# Designing a minibinder for a cupin surface

A surface that mixes nonpolar side chains with charges of both signs poses two problems at once. A binder must cover the nonpolar groups closely, yet give a partner to each charge it shields from water. The target here, a cupin type-2 domain-containing protein from Planctomycetia, presented such a surface, much of it on loops.

Target sequence: MQRCGSKLGYQRGLWVAHERWECKRMIVLKEEQLPWSVVPRITTRVHAQAALGTRQTTLWEQRIEPGGFIPIHYHDTEEVITVLEGAITLNDGESHRTLHAPATLLIPANELHGIEVHGNDQVHLVAAFPTATPRIFDVNGNPRPLPQNDLETTRNELERDEPHDE

Starting 66-residue minibinder: SVSEEDLEEARRIYEELVARAKANGIEPADKPSGFATFEEFLQYYLIAKRRGILDELVEYFRKAYS

Binder helix 2 lay across target F69 and P71, with salt bridges to target E116 and R144. Helix 3 covered target V39, P40 and R41. All structures and binding changes below were computed from modelled interfaces, not measured. Each round mutated the template, the best design so far, and was compared with it.

## The target's V39–R41 and P143–R144 stretches

Round 1 tested Y60I, and computed binding went down sharply. Binder Y60, on helix 3, had rested against target V39 and P40, whereas the mutant could not be placed reliably. A short, branched side chain probably could not replace the broad face of a ring.

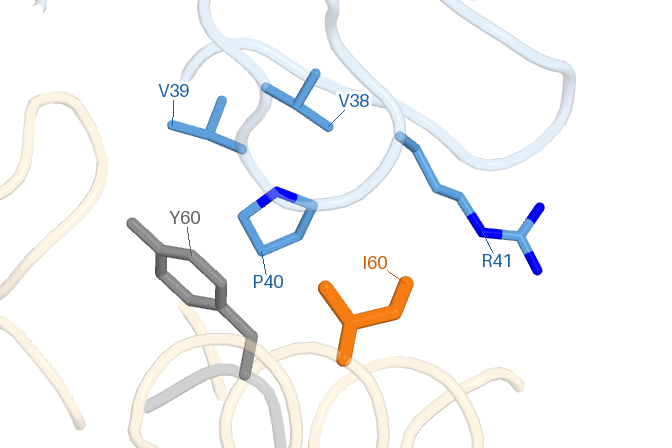
Y60I beside target V38 to R41, with the old side chain gray, the new one orange and target residues blue. Here and below, any dashes link polar atoms that lie close in one sampled model; the text follows the consensus of the predictions, so the two can differ.

With E40G/Y60V in round 2, computed binding also went far down. Binder E40, on helix 2, had formed a salt bridge with target R144. The pair removed both that charge and the Y60 ring, and left the binding geometry uncertain, so neither mutation could be blamed separately.

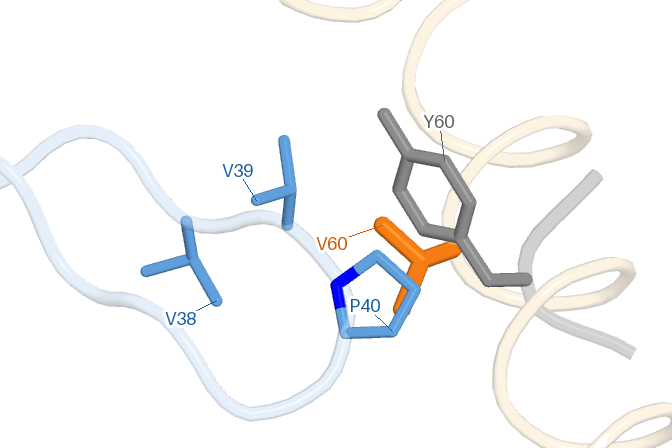
Y60V near target V38, V39 and P40.

Round 3 introduced A36S, and computed binding went up. Alanine at this binder loop position had made no persistent contact, while serine grazed target P143. So light a touch hardly explained the gain. This design became the template.

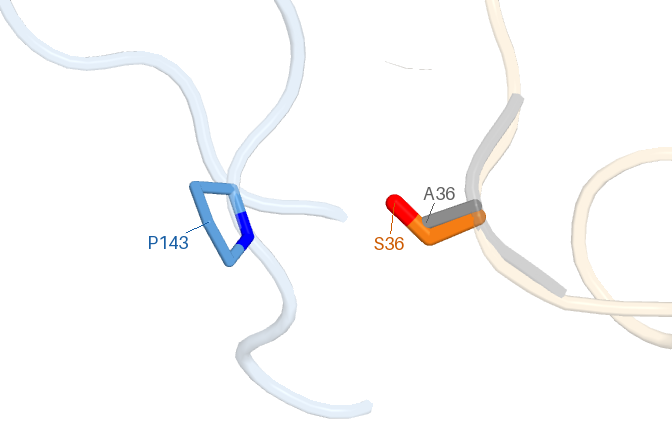
A36S near target P143.

E40Y/E56V, in round 4, sent computed binding steeply down. Binder E40 had paired with target R144, while E56 on helix 3 had paired with target R41 and leaned on P40. Neither replacement could offer arginine a countercharge, a plausible reason why no dependable complex emerged.

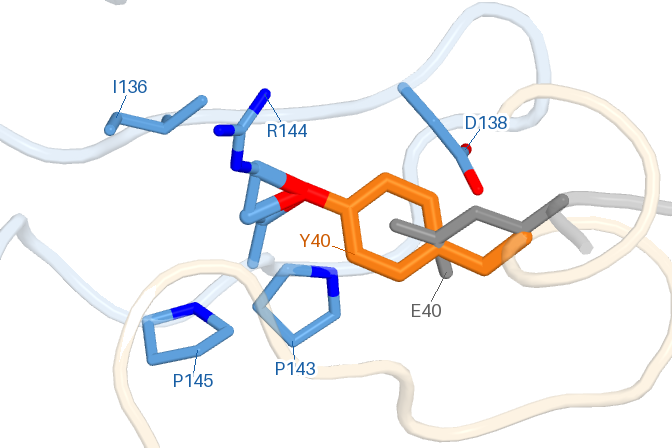
E40Y with target D138, R144 and their neighbours.

## The interface from target F69 to P40

In round 5, I47E made computed binding go down by a wide margin. Binder I47, on helix 2, had sat against target F69, and the mutant found no clear placement. Glutamate probably paid a penalty for shedding water beside an aromatic ring, with the acidic target E116 also nearby.

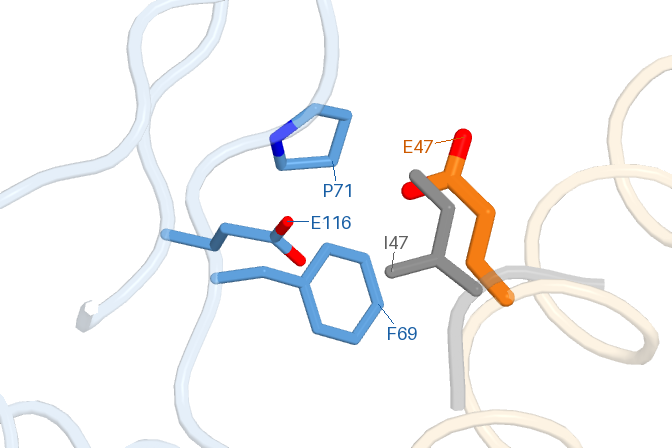
I47E beside target F69, P71 and E116.

Round 6 combined R51Q/Y60G, and computed binding went down heavily. Binder R51, on helix 2, had touched target G67, formed a salt bridge with E116 and hydrogen-bonded to the V117 backbone. The mutant had no trustworthy orientation. Because it also lacked the Y60 side chain, it said little about glutamine itself.

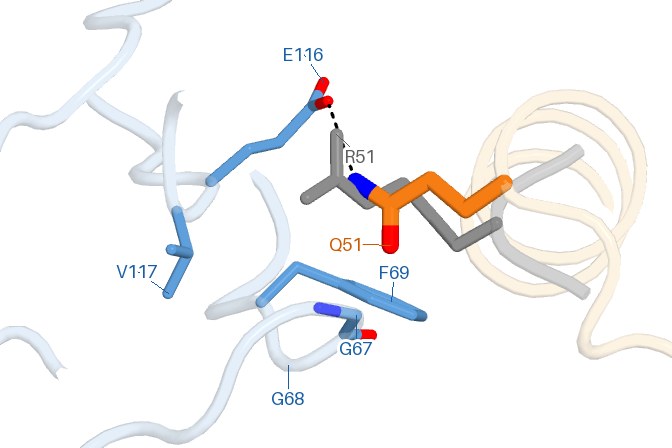
R51Q near target G67, E116 and V117.

Y60F followed in round 7, and computed binding went down, though less than with isoleucine. Phenylalanine still covered target V39 and P40, supporting the inference that a ring suited this patch. Elsewhere, binder R51 lost its packing against target E116, while Q43 gained a hydrogen bond to the target I72 backbone. The contacts showed no direct role for the missing hydroxyl.

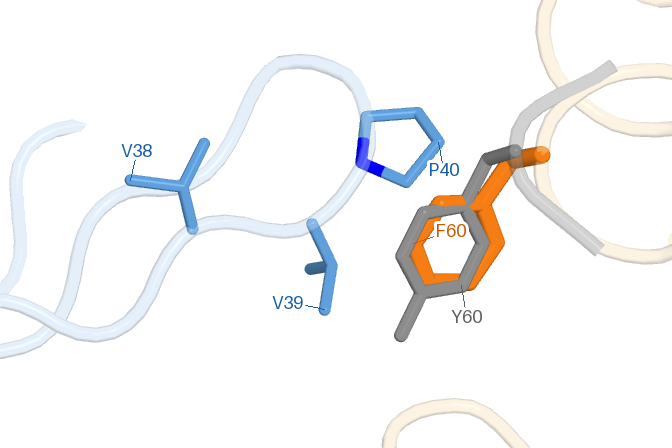
Y60F against target V38, V39 and P40.

## The binder's loop and the end of helix 3

Computed binding went up with F35M in round 8. Neither side chain at this loop position held a lasting contact with the target. However, binder S33 now lay against target R144 and hydrogen-bonded to the P145 backbone, and binder R51 bonded to the target G67 backbone. Flexible methionine may have let the loop settle differently. The new template carried F35M/A36S.

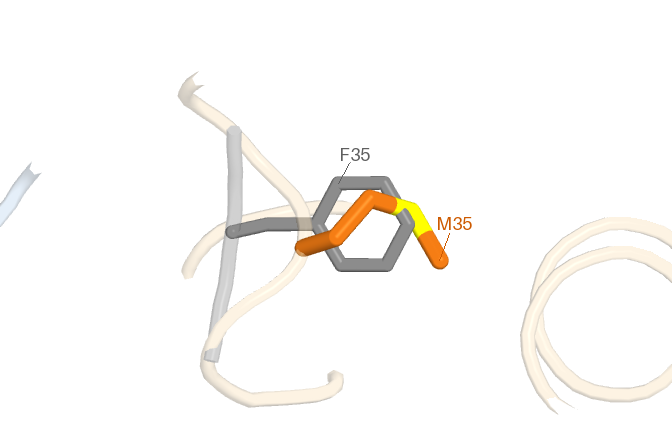
F35M, with no target residue close enough to be drawn.

Round 9 tried P32Q, and computed binding went down. Both residues only brushed target P145, but the neighbouring binder S33 lost its hydrogen bond to that residue's backbone. New packing of binder L57 against target P40 did not compensate. Proline's restricted backbone may have helped hold the loop in position.

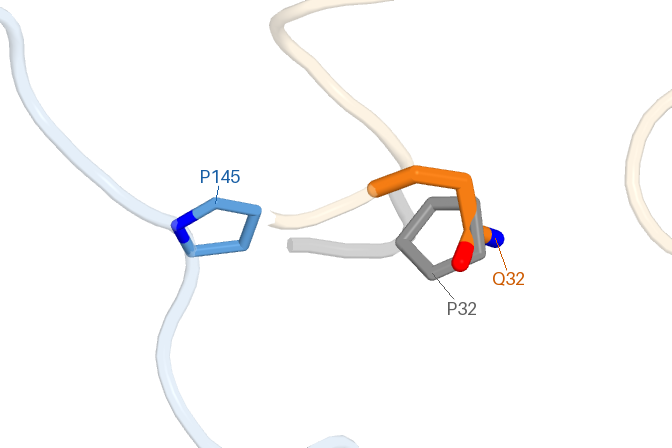
P32Q near target P145.

A64L, in round 10, drove computed binding far down. Neither residue at this helix 3 position engaged the target steadily, yet binder S33 lost its contacts with target R144 and P145, and binder E40 drew away from target D138. The bulkier leucine may have disturbed the binder's own packing.

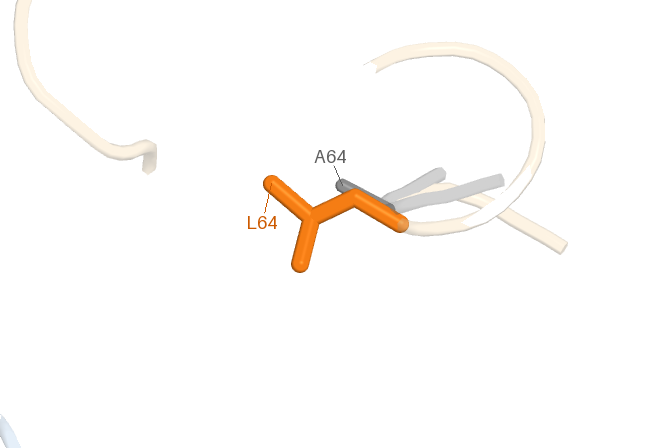
A64L, with no target residue near enough to be shown.

## Helix 2 and the neighbouring binder loop

Round 11 paired P32Q/I47L, and computed binding went down greatly. Glutamine again only skimmed target P145. Leucine kept isoleucine's contacts with target F69 and P71 and also reached E116, but binder R51 lost its packing against E116 and its hydrogen bond to target G67. The drop exceeded that for P32Q alone, suggesting that leucine fitted poorly in this setting.

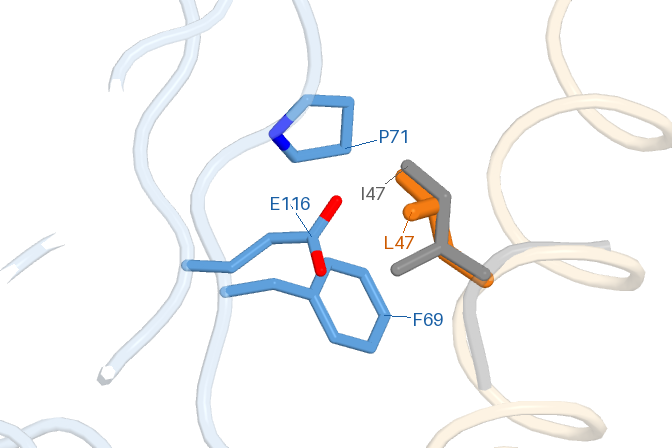
I47L, from P32Q/I47L, beside target F69, P71 and E116.

For S33G/I47L in round 12, computed binding again went a long way down. Binder S33 had nestled against target R144 and P145 and bonded to the P145 backbone, whereas glycine merely grazed target V39 and P145. Leucine still covered target F69 and P71. Despite some new packing by binder E40 and L57, the hydrogen bonds from binder Y44 to target R144 and from binder R51 to target G67 disappeared. Either mutation could have contributed.

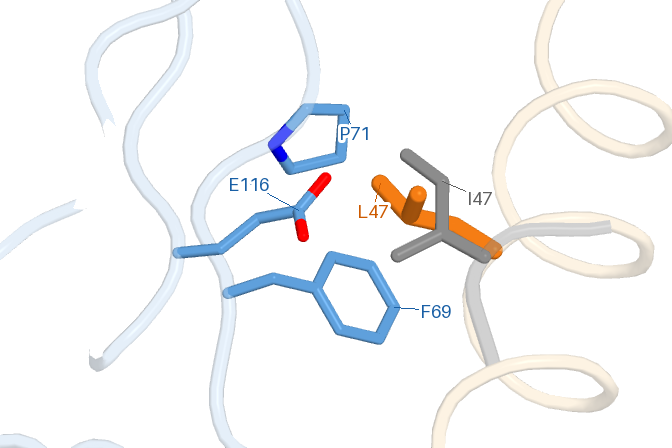
I47L, from S33G/I47L, with target F69, P71 and E116.

Round 13 made the single mutation Q43F, and computed binding went down markedly. Binder Q43, on helix 2, had only lightly touched target P71, I72 and V139, yet the mutant could not be positioned with confidence. A rigid, nonpolar ring may have been a poor match for a spot bordered by polar target backbone.

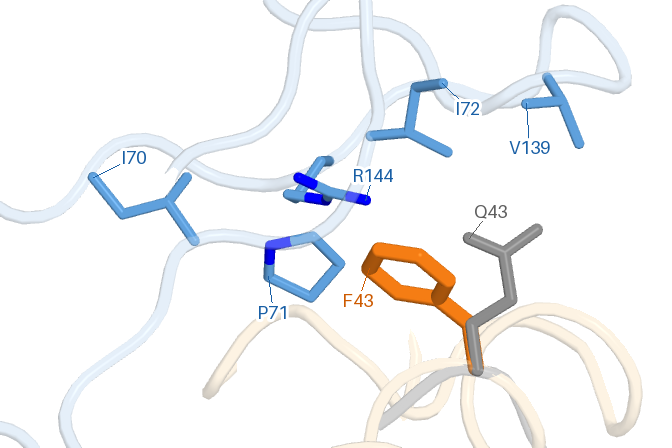
Q43F laid onto the earlier design's pose, near target P71, I72 and V139.

When round 14 tested E40Y alone, computed binding went down steeply and the binding geometry became uncertain. Binder E40 had sat against target D138, a like charge, while pairing with target R144. Tyrosine removed the repulsion and the attraction together. Since glycine had also accompanied a large drop, the salt bridge probably outweighed the repulsion.

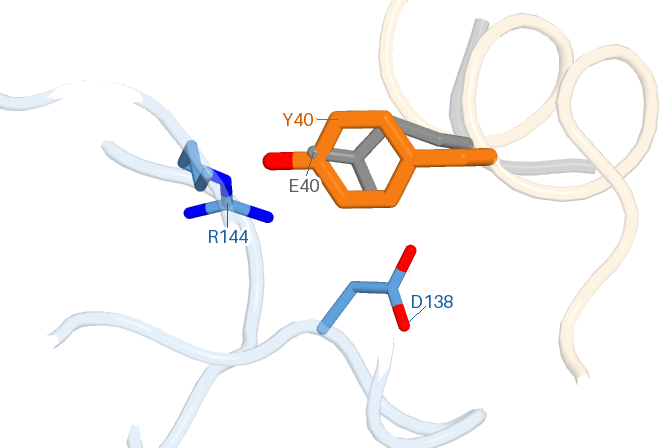
E40Y laid onto the earlier design's pose, beside target D138 and R144.

K31L/Q43I, in round 15, took computed binding far down. Binder K31, in the loop, had just reached target P145, and Q43 had skirted target P71, I72 and V139. No reliable complex resulted. This fitted the idea that position 43 disfavoured nonpolar side chains, although K31L was never tested separately.

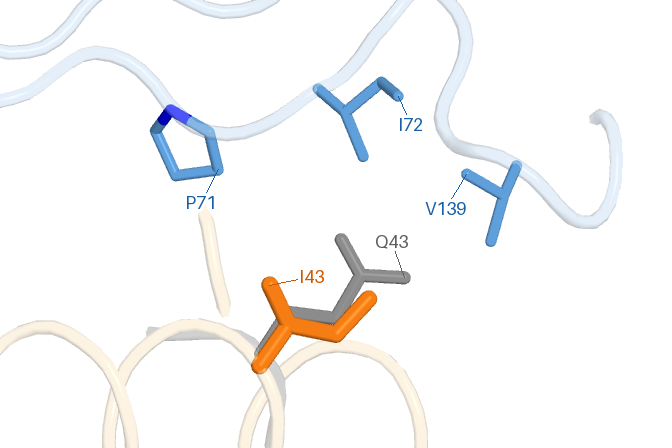
Q43I near target P71, I72 and V139.

Round 16 combined I47L/R51N, and computed binding went up. Leucine covered target F69 and P71 and extended to E116. Binder R51 had spanned target G67, F69, E116 and V117. The shorter asparagine gave up the salt bridge and backbone hydrogen bonds, but stayed against G67 and hydrogen-bonded to E116, which kept its salt bridge with binder R50. Leucine had accompanied large drops while arginine remained, so asparagine may have made room for it, though neither mutation was tested alone. Both were carried forward.

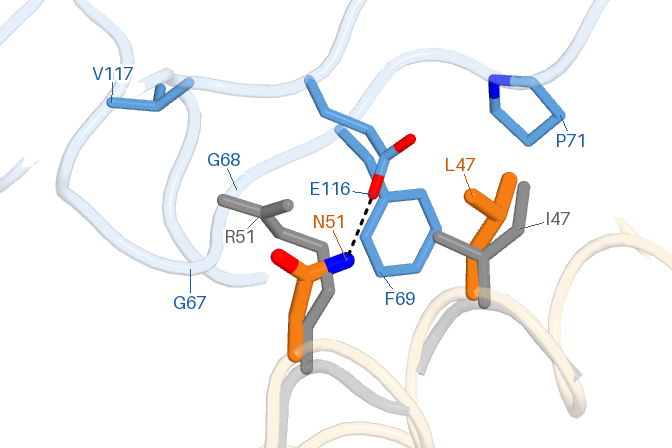
I47L/R51N among target G67, F69, P71, E116 and V117.

## What the target wants from a binder

The best design carried F35M/A36S/I47L/R51N. Its computed binding was far above that of the starting design, and its interface was predicted with confidence.

Final sequence: SVSEEDLEEARRIYEELVARAKANGIEPADKPSGMSTFEEFLQYYLLAKRNGILDELVEYFRKAYS

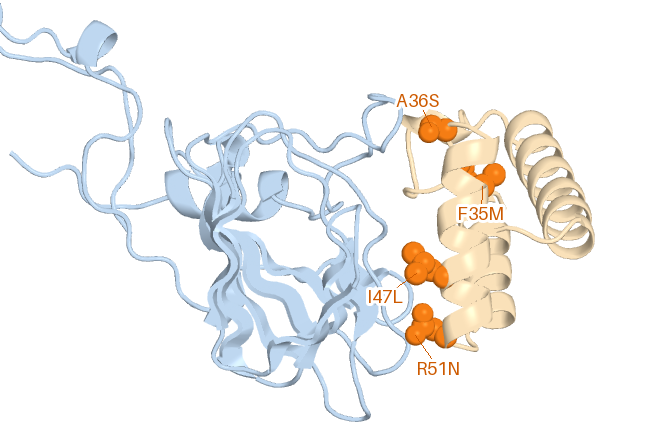
The final complex, with the target pale blue, the binder pale orange and side chains that differ from the start as orange spheres.

The predictions favored nonpolar cover for target F69 and P71, supplied by binder Y44, L47 and A48, with I53 bridging F69 and R41. Target V39 and P40 were best served by an aromatic residue at binder position 60, preferably tyrosine.

Around these patches, the favored design matched each of three target residues with an opposite charge: binder E40 for target R144, E56 for R41 and R50 for E116. Neutral, polar N51 suited the E116 edge when paired with L47. In the binder loop, the predictions favored P32, M35 and S36, with S33 bonded to the target P145 backbone.

They argued against an acid at binder position 47, a small or branched residue at 60, loss of the acid at 40, nonpolar bulk at 43, and leucine in place of the small A64, even though that position made no steady contact with the target.